# Fitting a helical minibinder to a Rickettsiales kinase domain

A phenylalanine sits amid a stretch of largely nonpolar helical surface on our target, an aspartate/glutamate/uridylate kinase domain-containing protein from a Rickettsiales bacterium. A 73-residue minibinder meets that ring with its first and third helices, while its second helix rests beside a target loop. Every structure and binding change described here is a computational prediction, not an experimental observation.

Target sequence: MWVIKLGGSWLSNPNLKKLLKLFNKFRSTPITLVVGGGIFADAVRKSQKYLNFDDEFANYMAIKATEQYAELINKTCPFVRVTRKYSDLLSKKNIKIWLPLRHLSRNSSYEKNWDSTSDSIACWLSNKMSSDGVIFIKSINLKTFKDLRIKVLQKKGIIDKNILKYVKKNNSLKIIGPEVLEIIEQEKSWYNVLKKIKNIKYNL

Starting binder sequence: GDDIDDELREIMKEVYKEMLKLVRNNPSFSGYVGDDSFDEDELRKLIRKILLEFFEQILEYHDDKRRRKRRER

Backbone model:
Amino acid sequence: MWVIKLGGSWLSNPNLKKLLKLFNKFRSTPITLVVGGGIFADAVRKSQKYLNFDDEFANYMAIKATEQYAELINKTCPFVRVTRKYSDLLSKKNIKIWLPLRHLSRNSSYEKNWDSTSDSIACWLSNKMSSDGVIFIKSINLKTFKDLRIKVLQKKGIIDKNILKYVKKNNSLKIIGPEVLEIIEQEKSWYNVLKKIKNIKYNL
Amino acid sequence: GDDIDDELREIMKEVYKEMLKLVRNNPSFSGYVGDDSFDEDELRKLIRKILLEFFEQILEYHDDKRRRKRRER
């Protein structure tokens, strides 16, 4: 099982449906999406600035934002299922988006602040399900990024500061930008896709 | 207060405008009319419903916190 974190800025990407169709071709392992909140999460940040509500509520609303984005994806790409159930994530029949709010809002092991966003949700789920790893799909091109150490990516704001709280040491962490489309179009096997996606380095 | 409500309305308007741009301009969203059961008007209704529920929950939480602070004083 692989967890794919799809950045919320992909909502505005004209290739979103193409990307999801391409992922939906692979049946060798269960594939689960965790989506970002996109402009809905940005609205939480702006609202918090004016209303001054606490980070725990901001985190709750940001997770809700990911579910609202998932609903829009499901309505426009019905081959992408949505589910709250862990048992559904084990199916190879389709790609699925996990709806995290009910589980995470009640879970004390998930730190509820702005250091725990959709990157952290993906890592938390990967640990919960004992998945093979996480692929972070960003909106920025990462072809020229040479230093993929976790601390460097965190300092640049590319991944969440809290992901190491949720990751087990055996999990594979991979990162890629929009260039993922070229790889998935050209490769016929999930194994070959994985070999071409860059690894995040645990070296702190 | 009234200034806070006005700021929240402006944020909601901006998000609504951005979502309407996504419907109009993104092939991933605009290609569904006539393809698979969900027309453009239904997508717009869904977006509006989501935004209203989202911002009502934020405002309701803020108002509840203000009431609790008044009682604790």

## The second helix and the far end of the third

Round 1 tries Ser28Thr/Ile58Gln/His62Gln. Binder Ser28 hydrogen-bonds to the target backbone at Pro14 and Lys17, Ile58 lies against target Ser47, Phe53 and Met61, and His62 touches target Leu51. Under these changes, predicted affinity goes down. Both glutamines find hydrogen bonds, but Thr28 loses the bond to target Pro14 and Gln58 leaves target Phe53. The new bonds may not repay the cost of taking polar groups out of water.

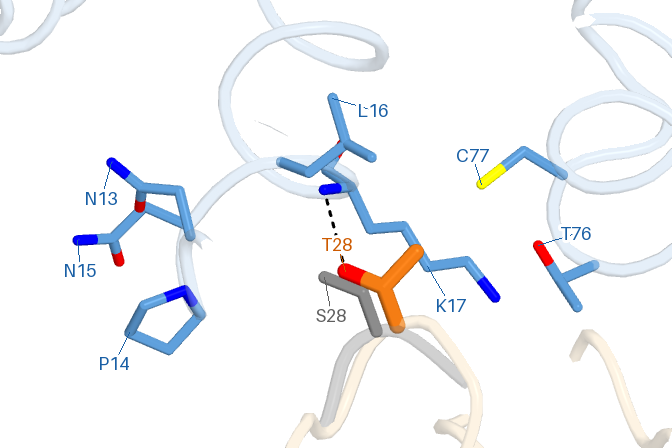
Ser28Thr, with the old side chain gray and the new one orange, beside target Pro14, Leu16 and Lys17 in blue. Each close-up shows one of several predicted models, with close polar atoms joined by dashes; only those that persist from model to model count as bonds in the text.

Round 2 makes Glu7Gln/Ser28Phe/Tyr61Val. Besides the same serine, this replaces Glu7, which touches target Tyr50, and Tyr61, which meets target Phe53 and Phe57 and hydrogen-bonds to target Asp54. Against the starting design, the variant likely loses on predicted binding. It cannot be placed reliably on the target, so contacts offer no explanation.

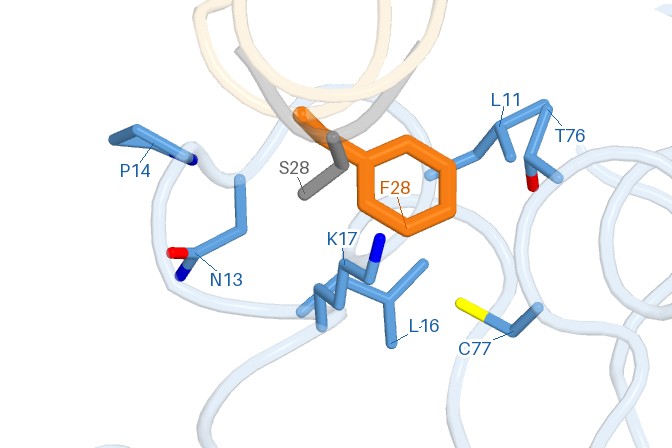
Ser28Phe near target Pro14, Leu16 and Lys17.

In round 3, Ser37Asn/Tyr61Lys changes that tyrosine along with a binder loop serine that has no lasting target contact. With this pair, the binder is predicted to bind less tightly. Asn37 stays free, while Lys61 keeps only target Phe57. The tyrosine is the likelier loss, since it offers both a ring for aromatic neighbours and a hydroxyl for hydrogen bonding.

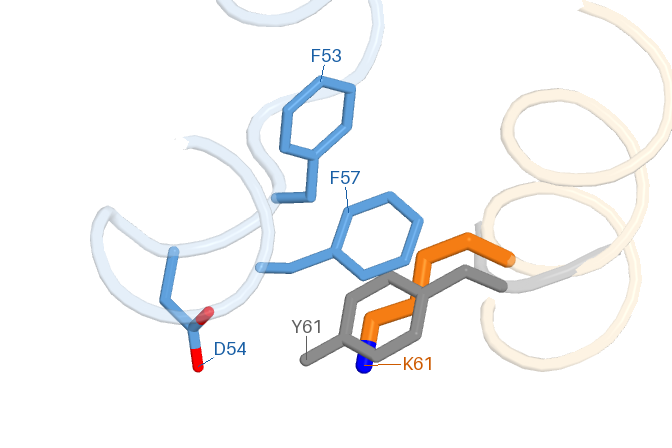
Tyr61Lys with target Phe53, Asp54 and Phe57.

## The binder's middle loop and its flanks

Round 4 brings Phe29Tyr/Leu43Val/Phe55Val. Phe29 nestles among target Leu11, Leu72 and Thr76, Leu43 also meets that threonine, and Phe55 grazes target Ala43 and Ser47. Modelled engagement of the target persists about unchanged. Tyr29 trades some packing for a hydrogen bond to the backbone of target Leu11, and the valines touch little. New contacts from binder Asp36 to target Lys17 and Lys21 may offset the losses.

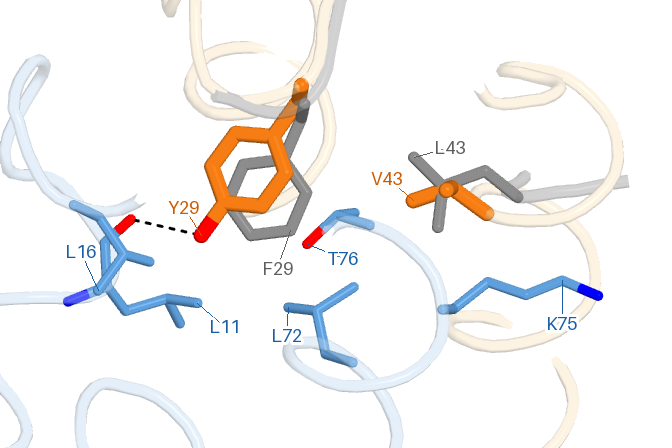
Phe29Tyr/Leu43Val near target Leu11, Leu72, Lys75 and Thr76.

Round 5, Gly34Asp/Ser37Asn, alters two loop residues with no regular partner on the target. Compared with the starting design, the computed outcome is flat. Neither replacement gains a partner. The apparent harmlessness of Asn37 also strengthens the case that Tyr61Lys is responsible for round 3.

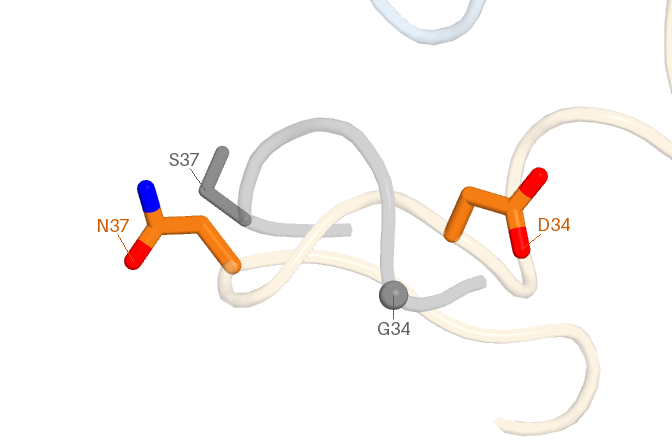
Gly34Asp/Ser37Asn, with no target residue near enough to draw.

Round 6 tests Phe29Ala/Tyr32Pro/His62Phe. Phe29 occupies its leucine-lined patch, Tyr32 brushes target Thr76, and His62 rests on target Leu51. Under this set, predicted affinity holds steady. Ala29 and Pro32 make no lasting contact, while Phe62 reaches target Phe53 as well as Leu51. Contacts along the binder's first helix shift too, so gains elsewhere may mask the missing ring.

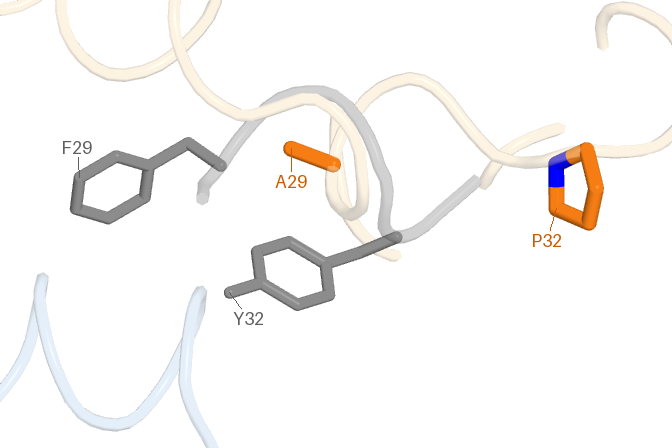
Phe29Ala/Tyr32Pro, with the old binder overlaid on the new pose and no target residue near enough to draw.

## The central face around target Phe40

Round 7 introduces Leu8Trp/Leu46Ile/Ile50Ala. Leu8 touches target Leu51, Leu46 spans target Glu71, Leu72 and Lys75, and Ile50 covers target Phe40, Gln68 and Leu72. Against the best design so far, still the original, this likely loses on computed binding. Trp8 meets target Ser47 instead, and both Ile46 and Ala50 give up target Leu72. Thinner nonpolar packing is a plausible cause, though the bulky tryptophan may contribute.

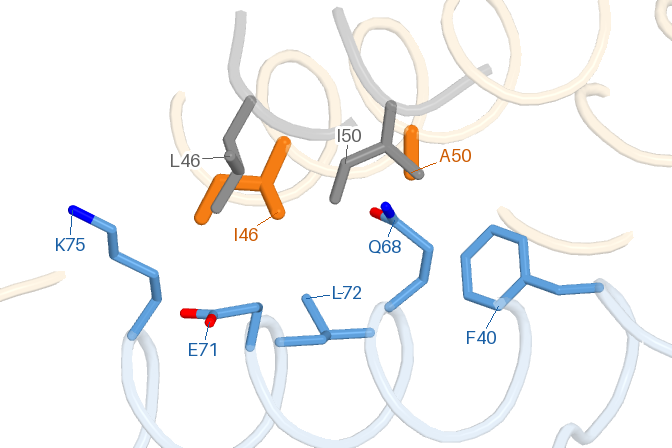
Leu46Ile/Ile50Ala facing target Phe40, Gln68, Leu72 and Lys75.

Round 8 pairs Phe54Tyr/Tyr61Glu. Phe54 sits against target Val44, Met61 and Ala65, and Tyr61 against target Phe53, Asp54 and Phe57. With these changes, the modelled binder appears to hold less tightly. No trustworthy pose emerges, so we can only speculate: a hydroxyl may be unwelcome among nonpolar side chains, and glutamate could repel target Asp54.

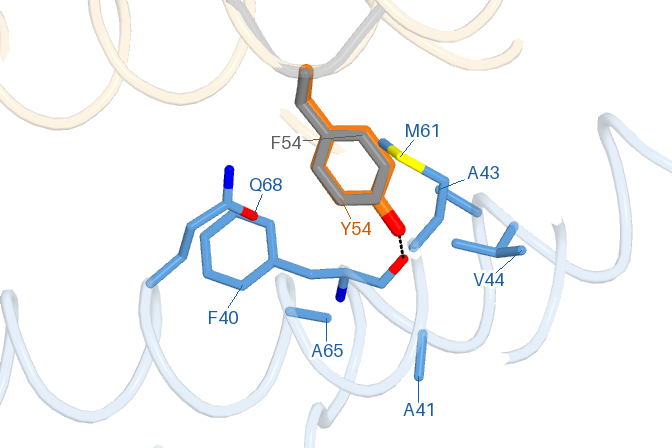
Phe54Tyr among target Phe40, Val44, Met61 and Ala65.

Round 9 tries Ser37Asn/Ile50Leu/Gln57Glu. Ser37 is free, Ile50 covers target Phe40, Gln68 and Leu72, and Gln57 touches target Met61 and hydrogen-bonds to target Lys64. Predicted engagement intensifies, and all three changes are carried forward. Glu57 forms a salt bridge with that lysine and a hydrogen bond to target Tyr60. Leu50 keeps target Gln68 and Leu72, and Asn37 remains free. Pairing opposite charges is an appealing explanation, but no variant isolates it.

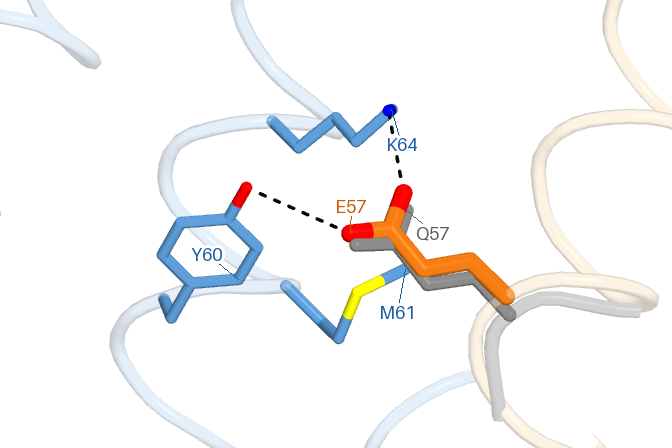
Gln57Glu with target Tyr60, Met61 and Lys64.

Round 10 applies Leu8Met/Met19Leu to the first helix, where the old residues touch target Leu51 and Leu11, respectively. Compared with the best design so far, the computed outcome is positive, and both changes are kept. Met8 spans target Ser47 and Leu51, while Leu19 settles on target Phe40 as binder Leu51 eases off it. Both swaps stay nonpolar, which suggests a matter of shape: methionine is long and flexible, leucine compact and branched.

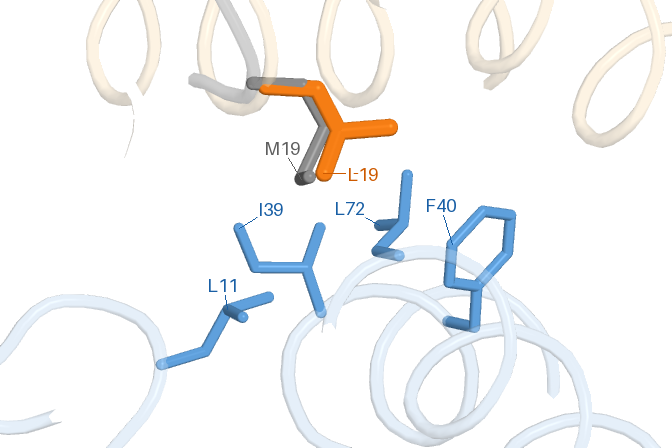
Met19Leu near target Leu11, Ile39, Phe40 and Leu72.

## From the target's loop along both long helices

Round 11 makes Asn26His/Ile58Thr. Asn26 hydrogen-bonds to the target backbone at Leu11, Ser12 and Asn13, and Ile58 contacts target Ser47 and Met61. Under this pair, predicted affinity goes down sharply. His26 adds packing but drops the bond to target Leu11, and Thr58 touches only target Phe53. As in round 1, a polar residue at binder position 58 may suit its oily surroundings poorly, although neither round tests that alone.

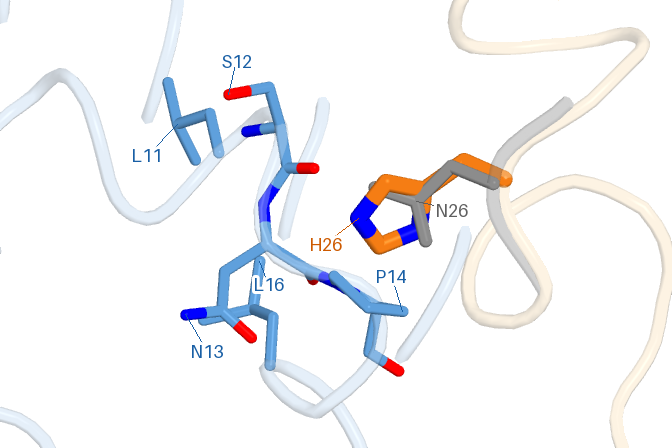
Asn26His beside target Leu11, Ser12, Asn13 and Pro14.

Round 12 tests Glu7Ser/Leu51Phe/Phe55Glu. Glu7 leans on target Tyr50, binder Leu51 skims target Phe40, and Phe55 grazes target Ala43 and Ser47. Against the best design so far, this likely loses heavily on predicted binding. Phe51 does meet target Phe40, but Ser7 and Glu55 have no steady partners. Binder Phe54 also loses target Phe40, and binder Glu14 its salt bridge to target Lys46. Changes at lightly engaged positions may therefore disturb contacts elsewhere.

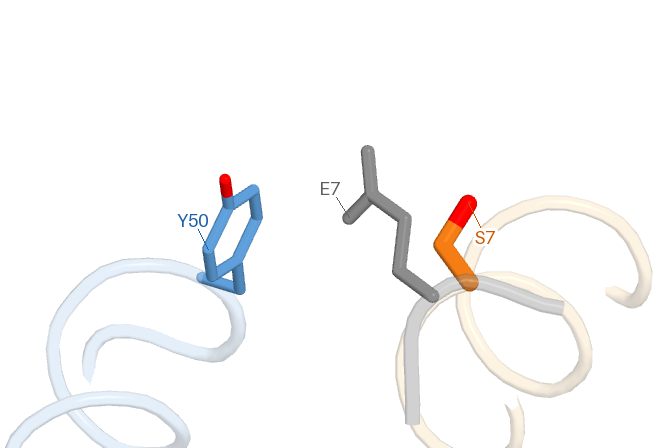
Glu7Ser next to target Tyr50.

Round 13 brings Glu18Tyr/Leu19Arg/Phe54Tyr. Glu18 touches target Ile39, Leu19 touches target Phe40, and Phe54 is now surrounded by target Phe40, Val44, Met61, Lys64, Ala65 and Gln68. With these changes, the binder is expected to bind far less tightly. Its placement is too uncertain to read contacts from. Burying arginine's charge could be costly, and Tyr54 again accompanies a loss.

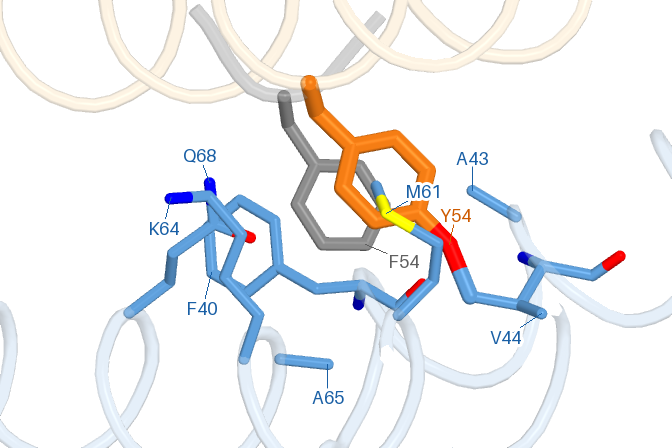
Phe54Tyr with target Phe40, Val44, Met61, Lys64 and Gln68.

Round 14 is Ile11Phe/Pro27Tyr/Leu43Gly. Ile11 lies on target Ala43 and Lys46, Pro27 on target Pro14, and Leu43 on target Lys75 and Thr76. Modelled engagement wanes greatly. Phe11 now meets target Lys46, Ser47 and Tyr50, Tyr27 moves to target Ser12, and Gly43 loses contact. The salt bridge from binder Glu14 disappears again. Glycine tends to destabilize helices, which may compound these rearrangements.

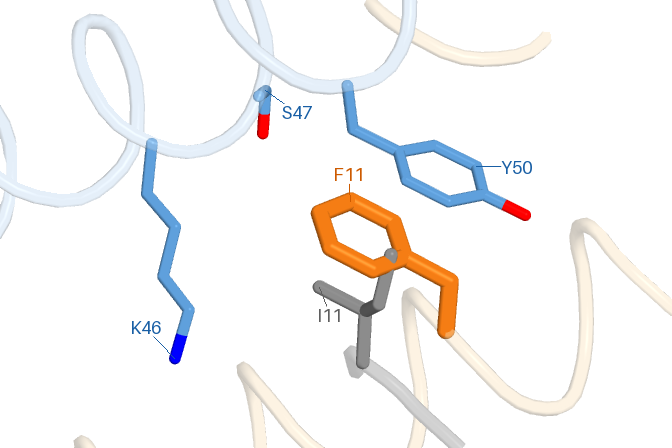
Ile11Phe near target Lys46, Ser47 and Tyr50, with the old binder overlaid on the new pose.

Round 15 pairs Phe54Leu/Ile58Met, replacing the enclosed ring and the isoleucine that contacts target Ser47 and Met61. Compared with the best design so far, the computed outcome is positive for binding, and both changes stay. Leu54 retains target Phe40, Val44, Met61 and Gln68, while Met58 adds target Val44 and Phe53. The two sit one helical turn apart, so a smaller residue may leave room for a longer neighbour, but their contributions cannot be separated.

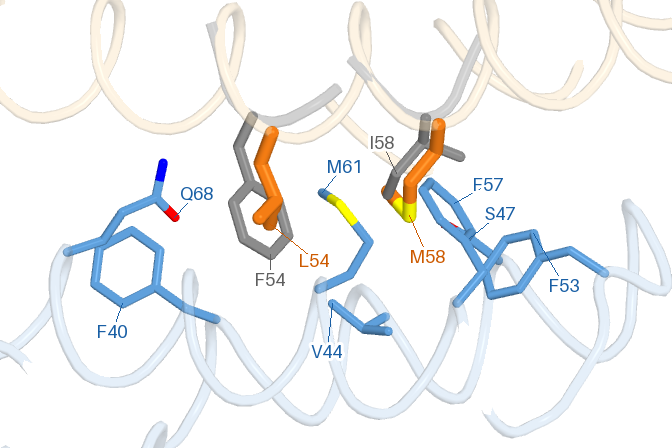
Phe54Leu/Ile58Met against target Phe40, Val44, Ser47, Phe53 and Met61.

## Beside target Ile39 and Tyr50

Round 16 tries Glu7Lys/Leu22Ala/Tyr32Ala. Glu7 touches target Tyr50, Leu22 touches target Ile39, and Tyr32 just reaches target Lys75 and Thr76. Under these changes, predicted affinity holds steady, and they are not kept. Lys7 still meets target Tyr50, Ala22 contacts target Leu11, and Ala32 is free. The tolerated charge reversal suggests that binder position 7 packs mainly through its carbon chain.

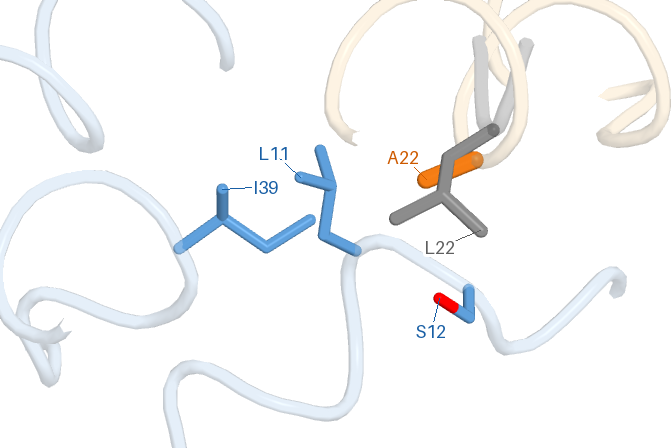
Leu22Ala near target Leu11, Ser12 and Ile39.

Round 17 makes Glu18Gln/Glu53Asp. Glu18 now only brushes target Ile39, and Glu53 skims target Lys64 and Gln68. Against the best design so far, the pair likely ties on predicted binding and is set aside. Both replacements keep the same faint contacts, so these conservative changes probably have little to disturb.

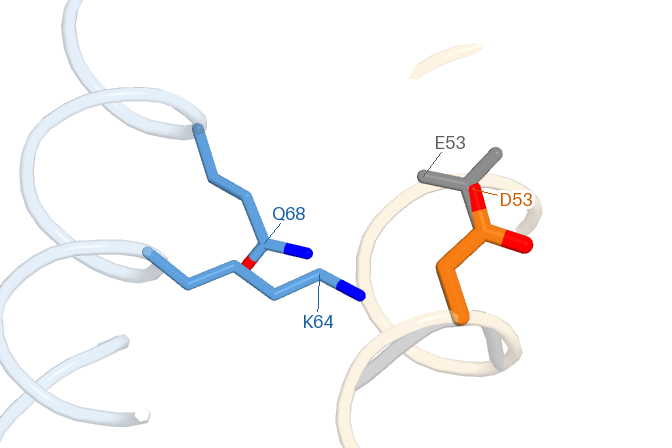
Glu53Asp beside target Lys64 and Gln68.

## The interface as a whole

The best design overall comes from round 15. It carries Leu8Met/Met19Leu/Ser37Asn/Ile50Leu/Phe54Leu/Gln57Glu/Ile58Met, has a confidently modelled interface, and is predicted to bind far better than the start.

Final binder sequence: GDDIDDEMREIMKEVYKELLKLVRNNPSFSGYVGDDNFDEDELRKLIRKLLLELFEEMLEYHDDKRRRKRRER

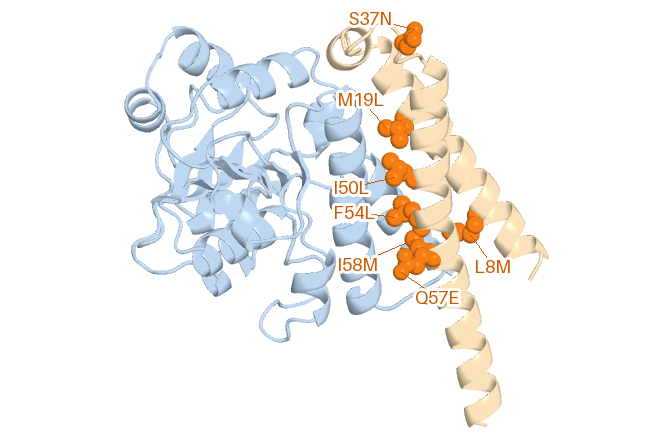
The final complex, with the target pale blue, the binder pale orange and side chains that differ from the start as orange spheres.

The predictions favor a nonpolar centre fitted by shape: binder leucines 19, 50, 51 and 54 around target Phe40, with flexible methionines at 8 and 58 near target Ser47. Around it, they favor polar groups with specific partners. Binder Glu57 pairs with target Lys64, binder Asn26 and Ser28 hydrogen-bond to the target backbone, and binder Tyr61 serves target Phe53, Asp54 and Phe57. Binder loop positions 32, 34 and 37 appear tolerant.

What to avoid is less certain, because every change comes in company. The predictions disfavor designs that replace binder Tyr61, Ser28 or Asn26, or that put a polar residue at 58, tyrosine at 54, a charge at 19 or 55, alanine at 50 or glycine at 43.